# Editing an antibody Fv against a plant pentatricopeptide repeat protein

A phenylalanine flanked by prolines marked this site, in a loop following a helix rich in lysine and glutamate. The target was a pentatricopeptide repeat-containing protein from Mesangiospermae.

Target sequence: MELQGFKPDRVAFIAVLTACRHGGLVREGMELFGQMKKSYGVDPEIDHYHCMVDLLARCGHHKEAEKMIAIMPFPPNALIWRSFLEGCRRHKTTEYQALGLTQLTNN

Starting Fv: VH: QVQLVQSGGGVVQPGRSLKLSCLASGYTVEIYYMNWVKQRPGRGLEWIGRIDMDDGDTHYNQDFKDRFTISRDKSKNTLYLQMNSLRPEDTAVYYCARMLNAALIDWGQGTLVTVSS VL: DIQMTQSPSTLSASVGDRVTITCKASENIDDRLSWYQQKPGKAPKLLIYGISTLQTGVPSRFSGSGSGTDFTLTISSLQPDDFATYYCGQMSSSSGTFGQGTKVEVK

Modelled complex:
């Protein structure tokens, strides 16, 4: 995925991360997300975090998805927890299912 | 069940050092930010700082960063607070706490430190 | 540095009273506002995060409201278990600040 010679904004990163999610491109998505602030001066927003949680959880990377939720600098919304729970149900990881259910019932 | 079990407190003389410990269990410890919070007797809560338990990255309240160091042992799921050049005003209960939802969701039981001659 | 200012510092109330505690941030903290309860000799306990979301197990008589810089904790009908000190706080990956506390005591 090439961003060279182009100055992507927040919307461009949504599109690229969404493409990574659809293609199951975990490594590429993690690299692009990490570059947002460091390389392009774009602070990740809740939608970017949601794309990453969805990508990671759908691809069975539940520990990494949980970390994304744990370190985001704002309270996660219900969509993020639902994406996390969906990935846990899909991969039958009961430990993470309990976490997601607890957070959703608080809302 | 999340548990944060604290140890390492006591009575020390001014000018000495002390290292507090917080043992975490019941969750995937290495992926969360962990925090230290100070409370002097009869006073409010003061945030000392936090550490990323995965890579060891820290941020401090400026009031503490010259004498206090937060560290962790990832393999032992243990958080530490190193307090140097202790003063009488450092007499307090110190809490460790886990961050989630931009809040301190789980707290240890507290460790009393008394700095007196 | 973000400062959090609570009022009042002390509040005398009777069982059944509606109790209101306010918290002001020195700058916009979006929704990174949480409320804690502390009883003598005990660790603080999280009541509310994200301005208004109740933590698991917290009674529904507790509620939070506000936005940006001005926030309120309300106890709709004070119970004997609610005599305690209450703190607001703002937390992120790079900062943390508490209000000075509000002691709710028997009238």
């Amino acid at each position: 995925m090439e961003l060279q010679g182009f100055k992507p904004d927040r919307v461009a990163f949504i599109a690229v991360l969404t493409a990574c999610r659809h293609g199951g491109l975990v490594r590429e998505g993690m690299e692009l997300f990490g570059q947002m602030k460091k390389s392009y001066g774009v602070d990740p927003e809740i939608d970017h975090y949601h794309c990453m949680v969805d990508l990671l959880a759908r691809c069975g990377h539940h520990k990494e998805a949980e970390k994304m939720i744990a370190i985001m600098p704002f309270p996660p919304n219900a969509l993020i927890w639902r994406s996390f729970l969906e990935g846990c149900r899909r991969h039958k990881t009961t430990e993470y299912q309990a976490l997601g259910l607890t957070q959703l019932t608080n809302n | 069940q999340v548990q944060l079990v604290q140890s390492g407190g006591g009575v020390v003389q001014p000018g000495r050092s002390l290292k507090l410990s917080c043992l975490a269990s019941g969750y995937t410890v290495e992926i969360y930010y962990m925090n230290w919070v100070k409370q002097r007797p009869g006073r409010g809560l003061e945030w000392i700082g936090r550490i990323d338990m995965d890579d060891g990255d820290t941020h401090y309240n400026q009031d503490f960063k010259d004498r206090f160091t937060i560290s962790r042992d990832k393999s032992k799921n243990t958080l530490y607070l190193q307090m140097n050049s202790l003063r009488p005003e450092d007499t307090a209960v110190y809490y460790c706490a886990r961050m989630l939802n931009a809040a301190l969701i789980d707290w240890g039981q507290g460790t009393l430190v008394t700095v007196s001659s | 540095d973000i400062q959090m200012t609570q009022s009042p510092s002390t509040l005398s109330a009777s069982v059944g009273d509606r109790v209101t505690i306010t918290c002001k941030a020195s700058e916009n903290i979006d929704d990174r506002l949480s409320w804690y309860q502390q009883k003598p000799g005990k660790a603080p306990k999280l009541l509310i995060y994200g301005i208004s979301t109740l933590q698991t197990g917290v009674p529904s008589r507790f509620s939070g409201s506000g936005s940006g810089t001005d926030f309120t904790l309300t106890i709709s009908s004070l119970q004997p278990d609610d005599f305690a000190t209450y703190y607001c706080g703002q937390m992120s990956s790079s900062s943390g600040t508490f209000g000075q506390g509000t002691k709710v005591e028997v009238k």

All structures and outcomes came from computation, with nothing measured experimentally. Binder residues carry H: or L: for the heavy or light chain, and target residues have no prefix. Numbering is sequential along each chain.

## Step 1: H:Asp52Ser and H:Leu100Lys

H:Asp52 in CDR-H2 grazed Lys67, while H:Leu100 in CDR-H3 lightly touched Ile69, Ala70 and Gln103. The variant's predicted affinity was far lower than that of the baseline, here the starting design. No reliable pose emerged. Removing an acid near Lys67 or placing a charge beside nonpolar residues could each have been responsible.

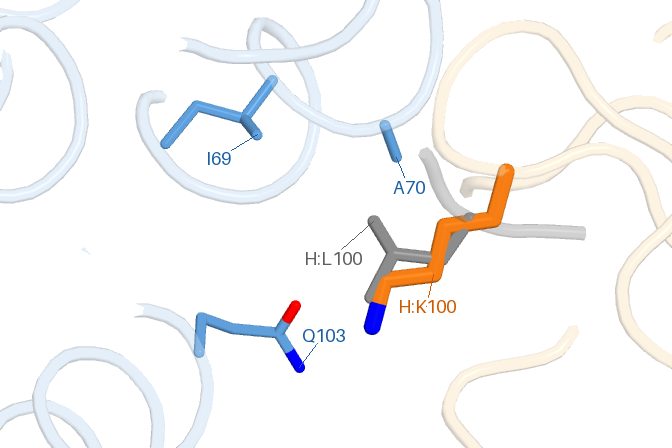
H:Leu100Lys near Ile69, Ala70 and Gln103, with the old side chain gray, the new one orange and target residues blue. Only one of the repeated predictions is pictured each time, with dashes for its possible hydrogen bonds; the text goes by what most predictions agree on, which may be fewer bonds.

## Step 2: H:Asn101Met

H:Asn101 in CDR-H3 rested against Pro76 and hydrogen-bonded to Gln103. Methionine seemed to hurt modelled binding severely. The variant could not be placed with confidence, perhaps because this spot needed a short polar side chain.

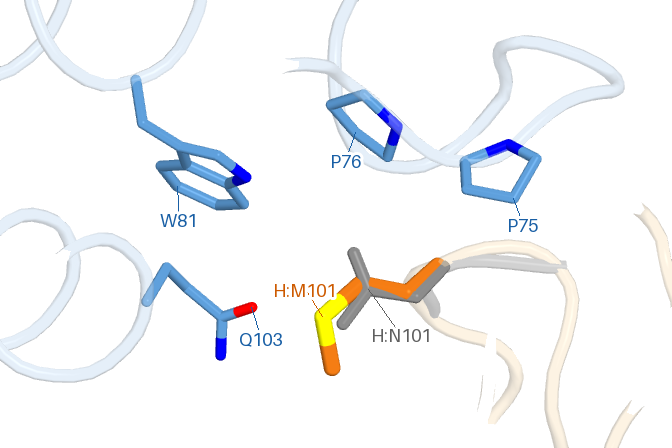
H:Asn101Met laid onto the earlier pose, with Pro75, Pro76, Trp81 and Gln103.

## Step 3: H:Glu30Asp

H:Glu30 in CDR-H1 lay against Lys63 and formed a salt bridge with it. In the modelled complex, the variant bound about as favorably as the baseline. Aspartate lost the packing but kept the bridge, suggesting that charge mattered more than length. Glutamate stayed.

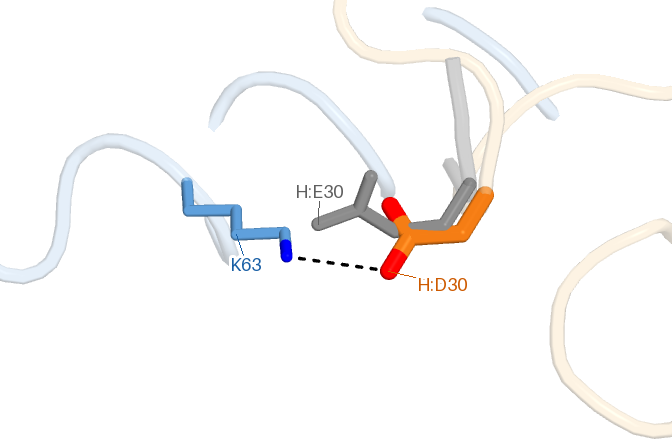
H:Glu30Asp beside Lys63.

## Step 4: H:Leu100Val and L:Thr56Tyr

H:Leu100 only brushed Ile69, Ala70 and Gln103, and L:Thr56 in CDR-L2 hydrogen-bonded to Asn106. In predicted binding, the pair proved superior and became the baseline.

Valine settled against Ala70 and tyrosine against Asn106. The pose shifted, and H:Asn101 traded its Gln103 bond for hydrogen bonds to the backbone of Ile69, Ala70 and Met72. Packing of H:Glu30 on Lys63 and H:Tyr33 on Ile71 was lost. The smaller valine may have let CDR-H3 reseat, though neither edit was tested alone.

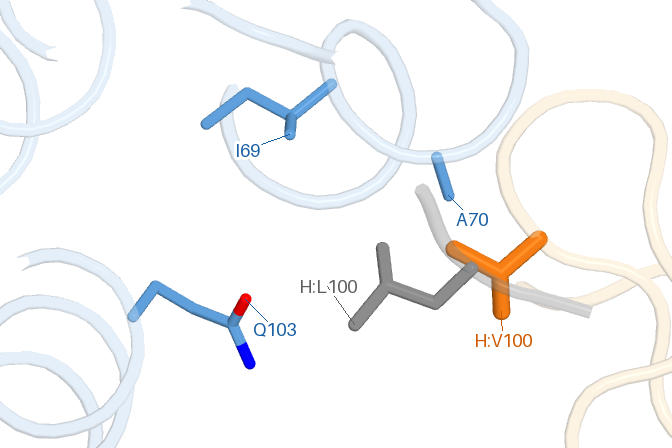
H:Leu100Val with Ile69, Ala70 and Gln103.

## Step 5: L:Gly50Ile

L:Gly50 in CDR-L2 made marginal contact with Pro75. With isoleucine, computed affinity fell sharply. No dependable pose was found, and a branched side chain plausibly lacked room beside the proline-rich loop.

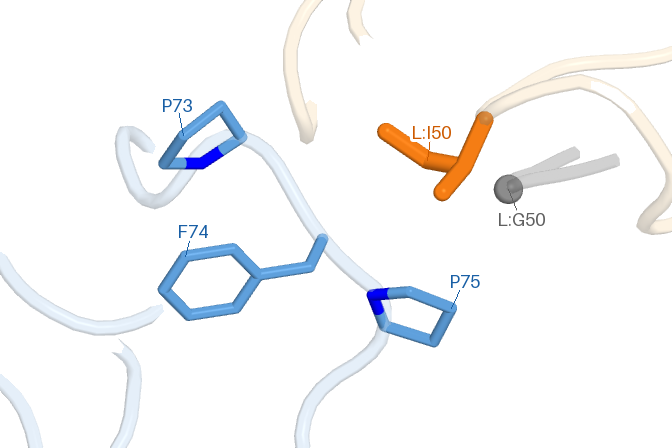
L:Gly50Ile beside Pro73, Phe74 and Pro75.

## Step 6: H:Thr28Lys

H:Thr28 in CDR-H1 leaned on Lys63 and hydrogen-bonded to Glu66. The variant's predicted affinity was lower than the baseline's. Lysine reached Glu95 and Tyr96 instead, making a salt bridge and a hydrogen bond respectively. Despite other gains at Ile71 and Phe74, packing disappeared between H:Tyr32 and Glu66, H:Val100 and Ala70, and L:Tyr56 and Asn106. The new contacts apparently did not repay those surrendered.

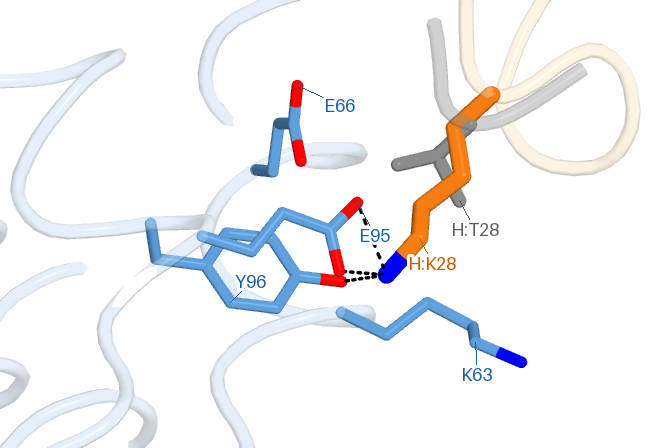
H:Thr28Lys with Lys63, Glu66, Glu95 and Tyr96.

## Step 7: H:Glu30Thr and L:Tyr56Thr

H:Glu30 formed a salt bridge with Lys63, and L:Tyr56 lay against Asn106. Together the edits appeared to damage modelled binding badly. H:Thr30 offered Lys63 only a hydrogen bond, and L:Thr56 had no lasting contact. The H:Asp54 bridge to Lys67 also broke, while L:Asp30 approached the like-charged Asp43. Poorer charge pairing probably contributed, but the edits' shares were unresolved.

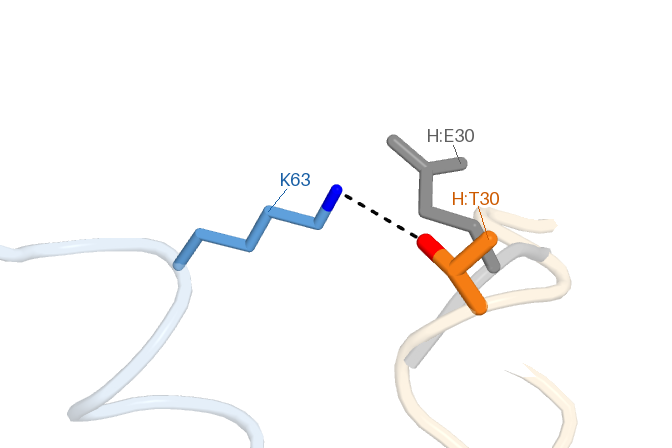
H:Glu30Thr beside Lys63.

## Step 8: H:Ile31Val

H:Ile31 in CDR-H1 sat against Glu66 and Lys67. In the modelled complex, the variant bound more favorably than the baseline and replaced it. Valine kept both contacts and added Lys63, although H:Val100 eased off Ala70. The smaller side chain presumably fitted better among the aliphatic stems of these charged residues.

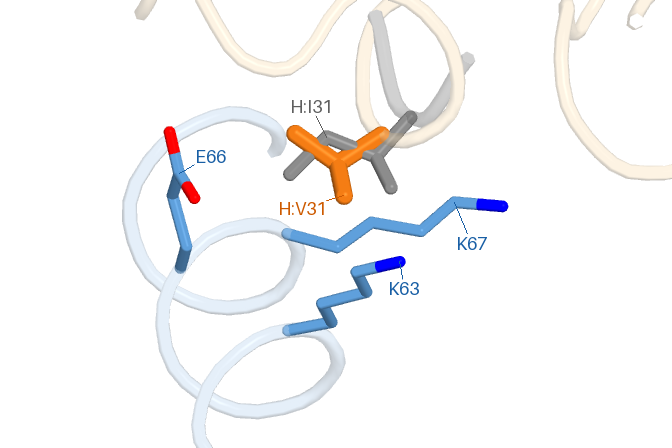
H:Ile31Val among Lys63, Glu66 and Lys67.

## Step 9: H:Val100Thr

H:Val100 now only skimmed Ala70. Threonine made the binder far inferior to the baseline in predicted binding. It lightly touched Ile69 and Ala70, so contacts did not explain the drop. Sheltering a hydroxyl without a partner was one possible cost.

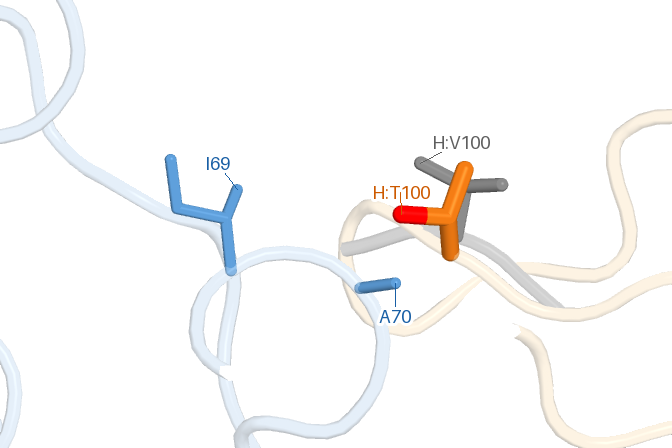
H:Val100Thr near Ile69 and Ala70, with the old binder laid onto the new pose.

## Step 10: H:Ile105Lys and L:Asp31Glu

H:Ile105 in CDR-H3 had no persistent target contact, and L:Asp31 in CDR-L1 grazed Pro73 and Phe74. With both edits, computed affinity rose, giving a new baseline. L:Glu31 packed against Phe74, plausibly through its extra methylene, while H:Lys105 found no steady partner. An indirect contribution from the lysine could not be excluded.

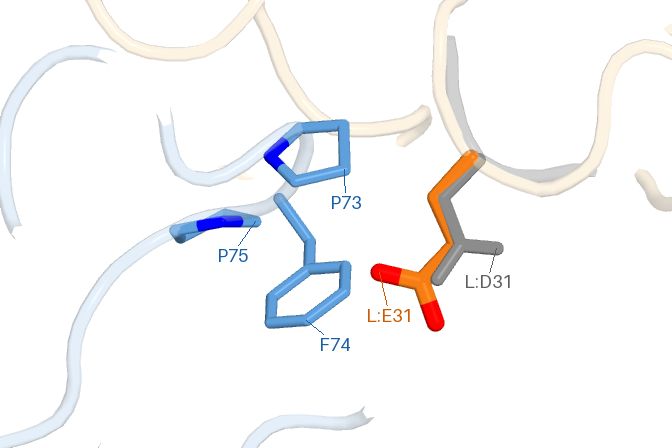
L:Asp31Glu near Pro73, Phe74 and Pro75, with the old binder laid onto the new pose.

## Step 11: H:Val31Ile and H:Asn101Gly

H:Val31 contacted Lys63, Glu66 and Lys67, while H:Asn101 bonded to the backbone of Ile69, Ala70 and Met72 and rested on Pro76. The variant's predicted affinity was far below the baseline's. Isoleucine kept valine's partners, but glycine retained only the main-chain bond to Ala70. H:Thr28 lost its hold on the helix, although H:Asp54 and H:Ala102 gained contacts. Losing the amide likely mattered, and isoleucine had already trailed valine in step 8.

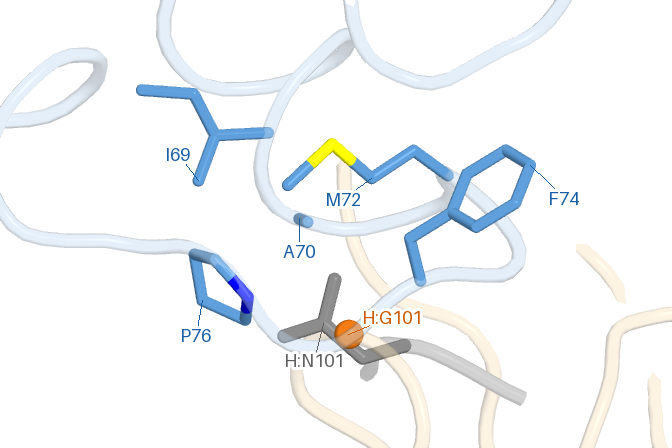
H:Asn101Gly with Ile69, Ala70, Met72, Phe74 and Pro76.

## Step 12: H:Thr28Gly and L:Arg32Tyr

H:Thr28 engaged Lys63 and Glu66, and L:Arg32 in CDR-L1 lay on Pro73. The pair seemed to weaken modelled binding greatly. Glycine lost both contacts, whereas tyrosine still met Pro73. That pointed toward the missing threonine, without ruling out a role for arginine's charge.

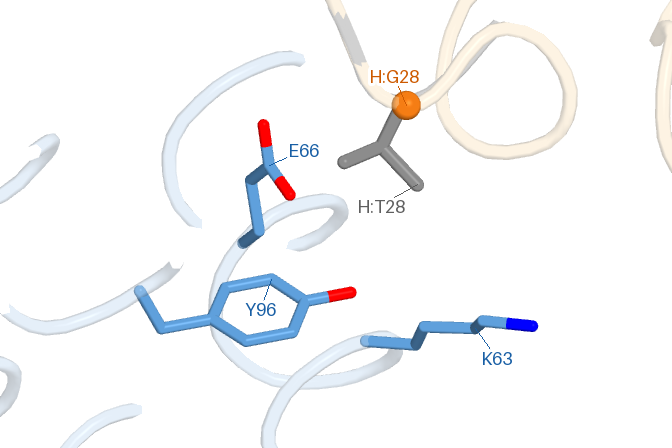
H:Thr28Gly with Lys63, Glu66 and Tyr96.

## Step 13: H:Asn101Leu

H:Asn101 held the backbone of Ile69, Ala70 and Met72 and touched Pro76. In the calculations, the variant bound far less favorably than the baseline. It had no credible pose. Leucine roughly matched asparagine in size, so lost side-chain hydrogen bonding was the likely cause.

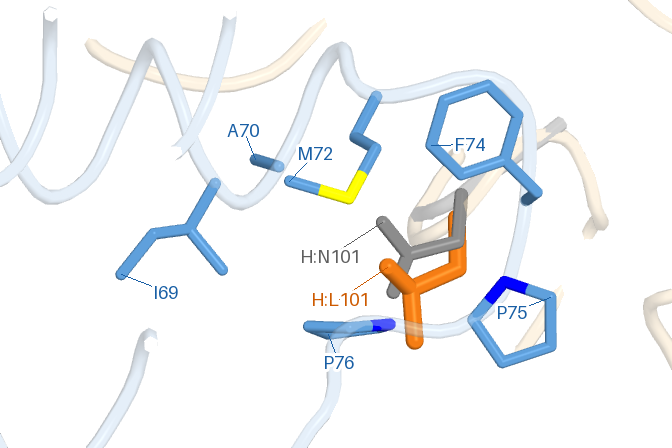
H:Asn101Leu laid onto the earlier pose, with Ile69, Ala70, Met72 and Phe74 through Pro76.

## Step 14: L:Tyr56Gln

L:Tyr56 rested against Asn106. Glutamine left predicted binding roughly on par with the baseline. It scarcely reached Asn106, suggesting that the ring's packing was dispensable. Tyrosine was retained.

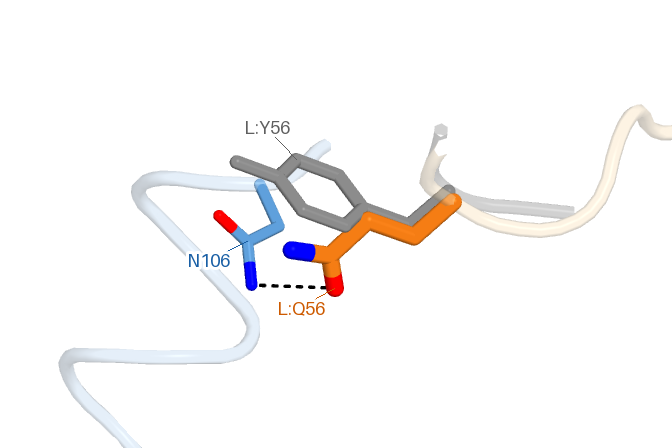
L:Tyr56Gln beside Asn106.

## Step 15: H:Val31Tyr

H:Val31 sat among Lys63, Glu66 and Lys67. With tyrosine, expected affinity dropped steeply. No convincing pose remained, probably because the ring was too bulky where even isoleucine had fared worse than valine.

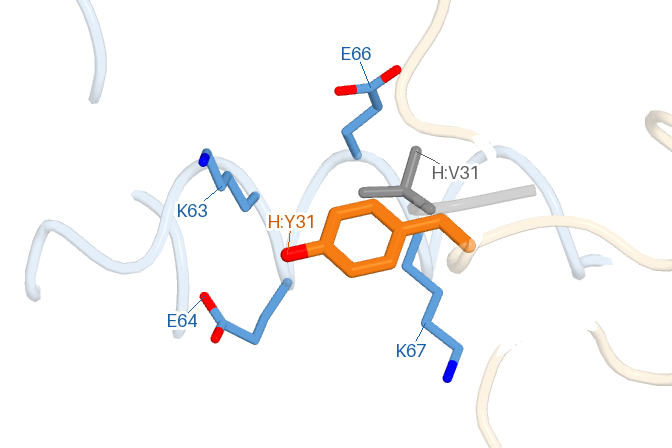
H:Val31Tyr with Lys63, Glu64, Glu66 and Lys67.

## Step 16: H:Tyr32Lys

H:Tyr32 in CDR-H1 hydrogen-bonded to Glu66 and lay across it and Ala70. The variant's predicted affinity was much lower than the baseline's. Its placement was uncertain. Lysine could in principle have paired with Glu66, but apparently could not replace the ring and its hydroxyl.

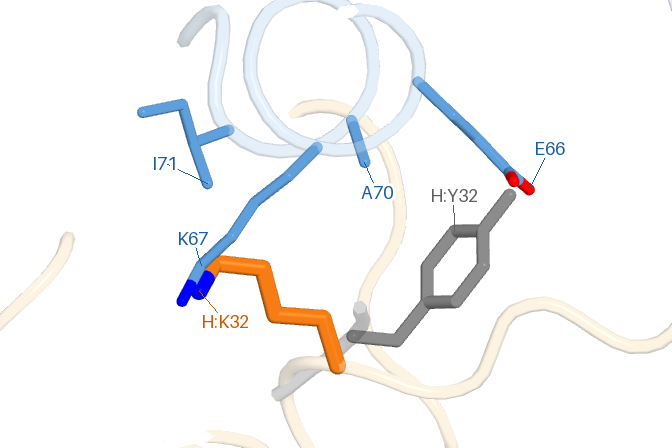
H:Tyr32Lys laid onto the earlier pose, with Glu66, Lys67, Ala70 and Ile71.

## The resulting design

The best design was the baseline from step 10, carrying H:Ile31Val, H:Leu100Val, H:Ile105Lys, L:Asp31Glu and L:Thr56Tyr. It had a confidently modelled interface and far better predicted binding than the start.

Final Fv: VH: QVQLVQSGGGVVQPGRSLKLSCLASGYTVEVYYMNWVKQRPGRGLEWIGRIDMDDGDTHYNQDFKDRFTISRDKSKNTLYLQMNSLRPEDTAVYYCARMVNAALKDWGQGTLVTVSS VL: DIQMTQSPSTLSASVGDRVTITCKASENIDERLSWYQQKPGKAPKLLIYGISTLQYGVPSRFSGSGSGTDFTLTISSLQPDDFATYYCGQMSSSSGTFGQGTKVEVK

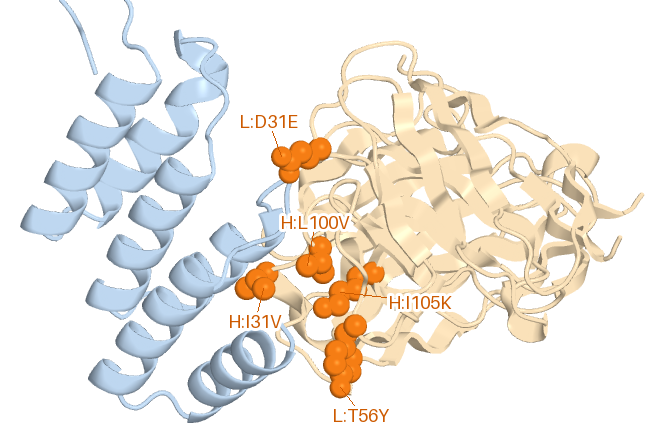
The final complex, with the target pale blue, the binder pale orange and side chains that differ from the start as orange spheres.

## What the predictions favored

Along the charged helix, the predictions favored threonine at H:28 and tyrosine at H:32 for hydrogen bonds to Glu66, either acid at H:30 for Lys63, and compact valine at H:31. H:Asp52 paired with Lys67 in the final model. Where the helix ended, they favored small, nonpolar valine at H:100 and asparagine at H:101, whose amide engaged the target's backbone.

The proline-rich loop was covered by H:Ala102 and L:Arg32 at Pro73, L:Glu31 at Phe74, and L:Tyr49 and L:Thr53 at Pro75, although none was tested alone. L:56 accepted tyrosine or glutamine.

The predictions argued against bulk at H:31 or L:50, polar side chains at H:100, lysine at H:28 or H:32, and every tested replacement of H:Asn101.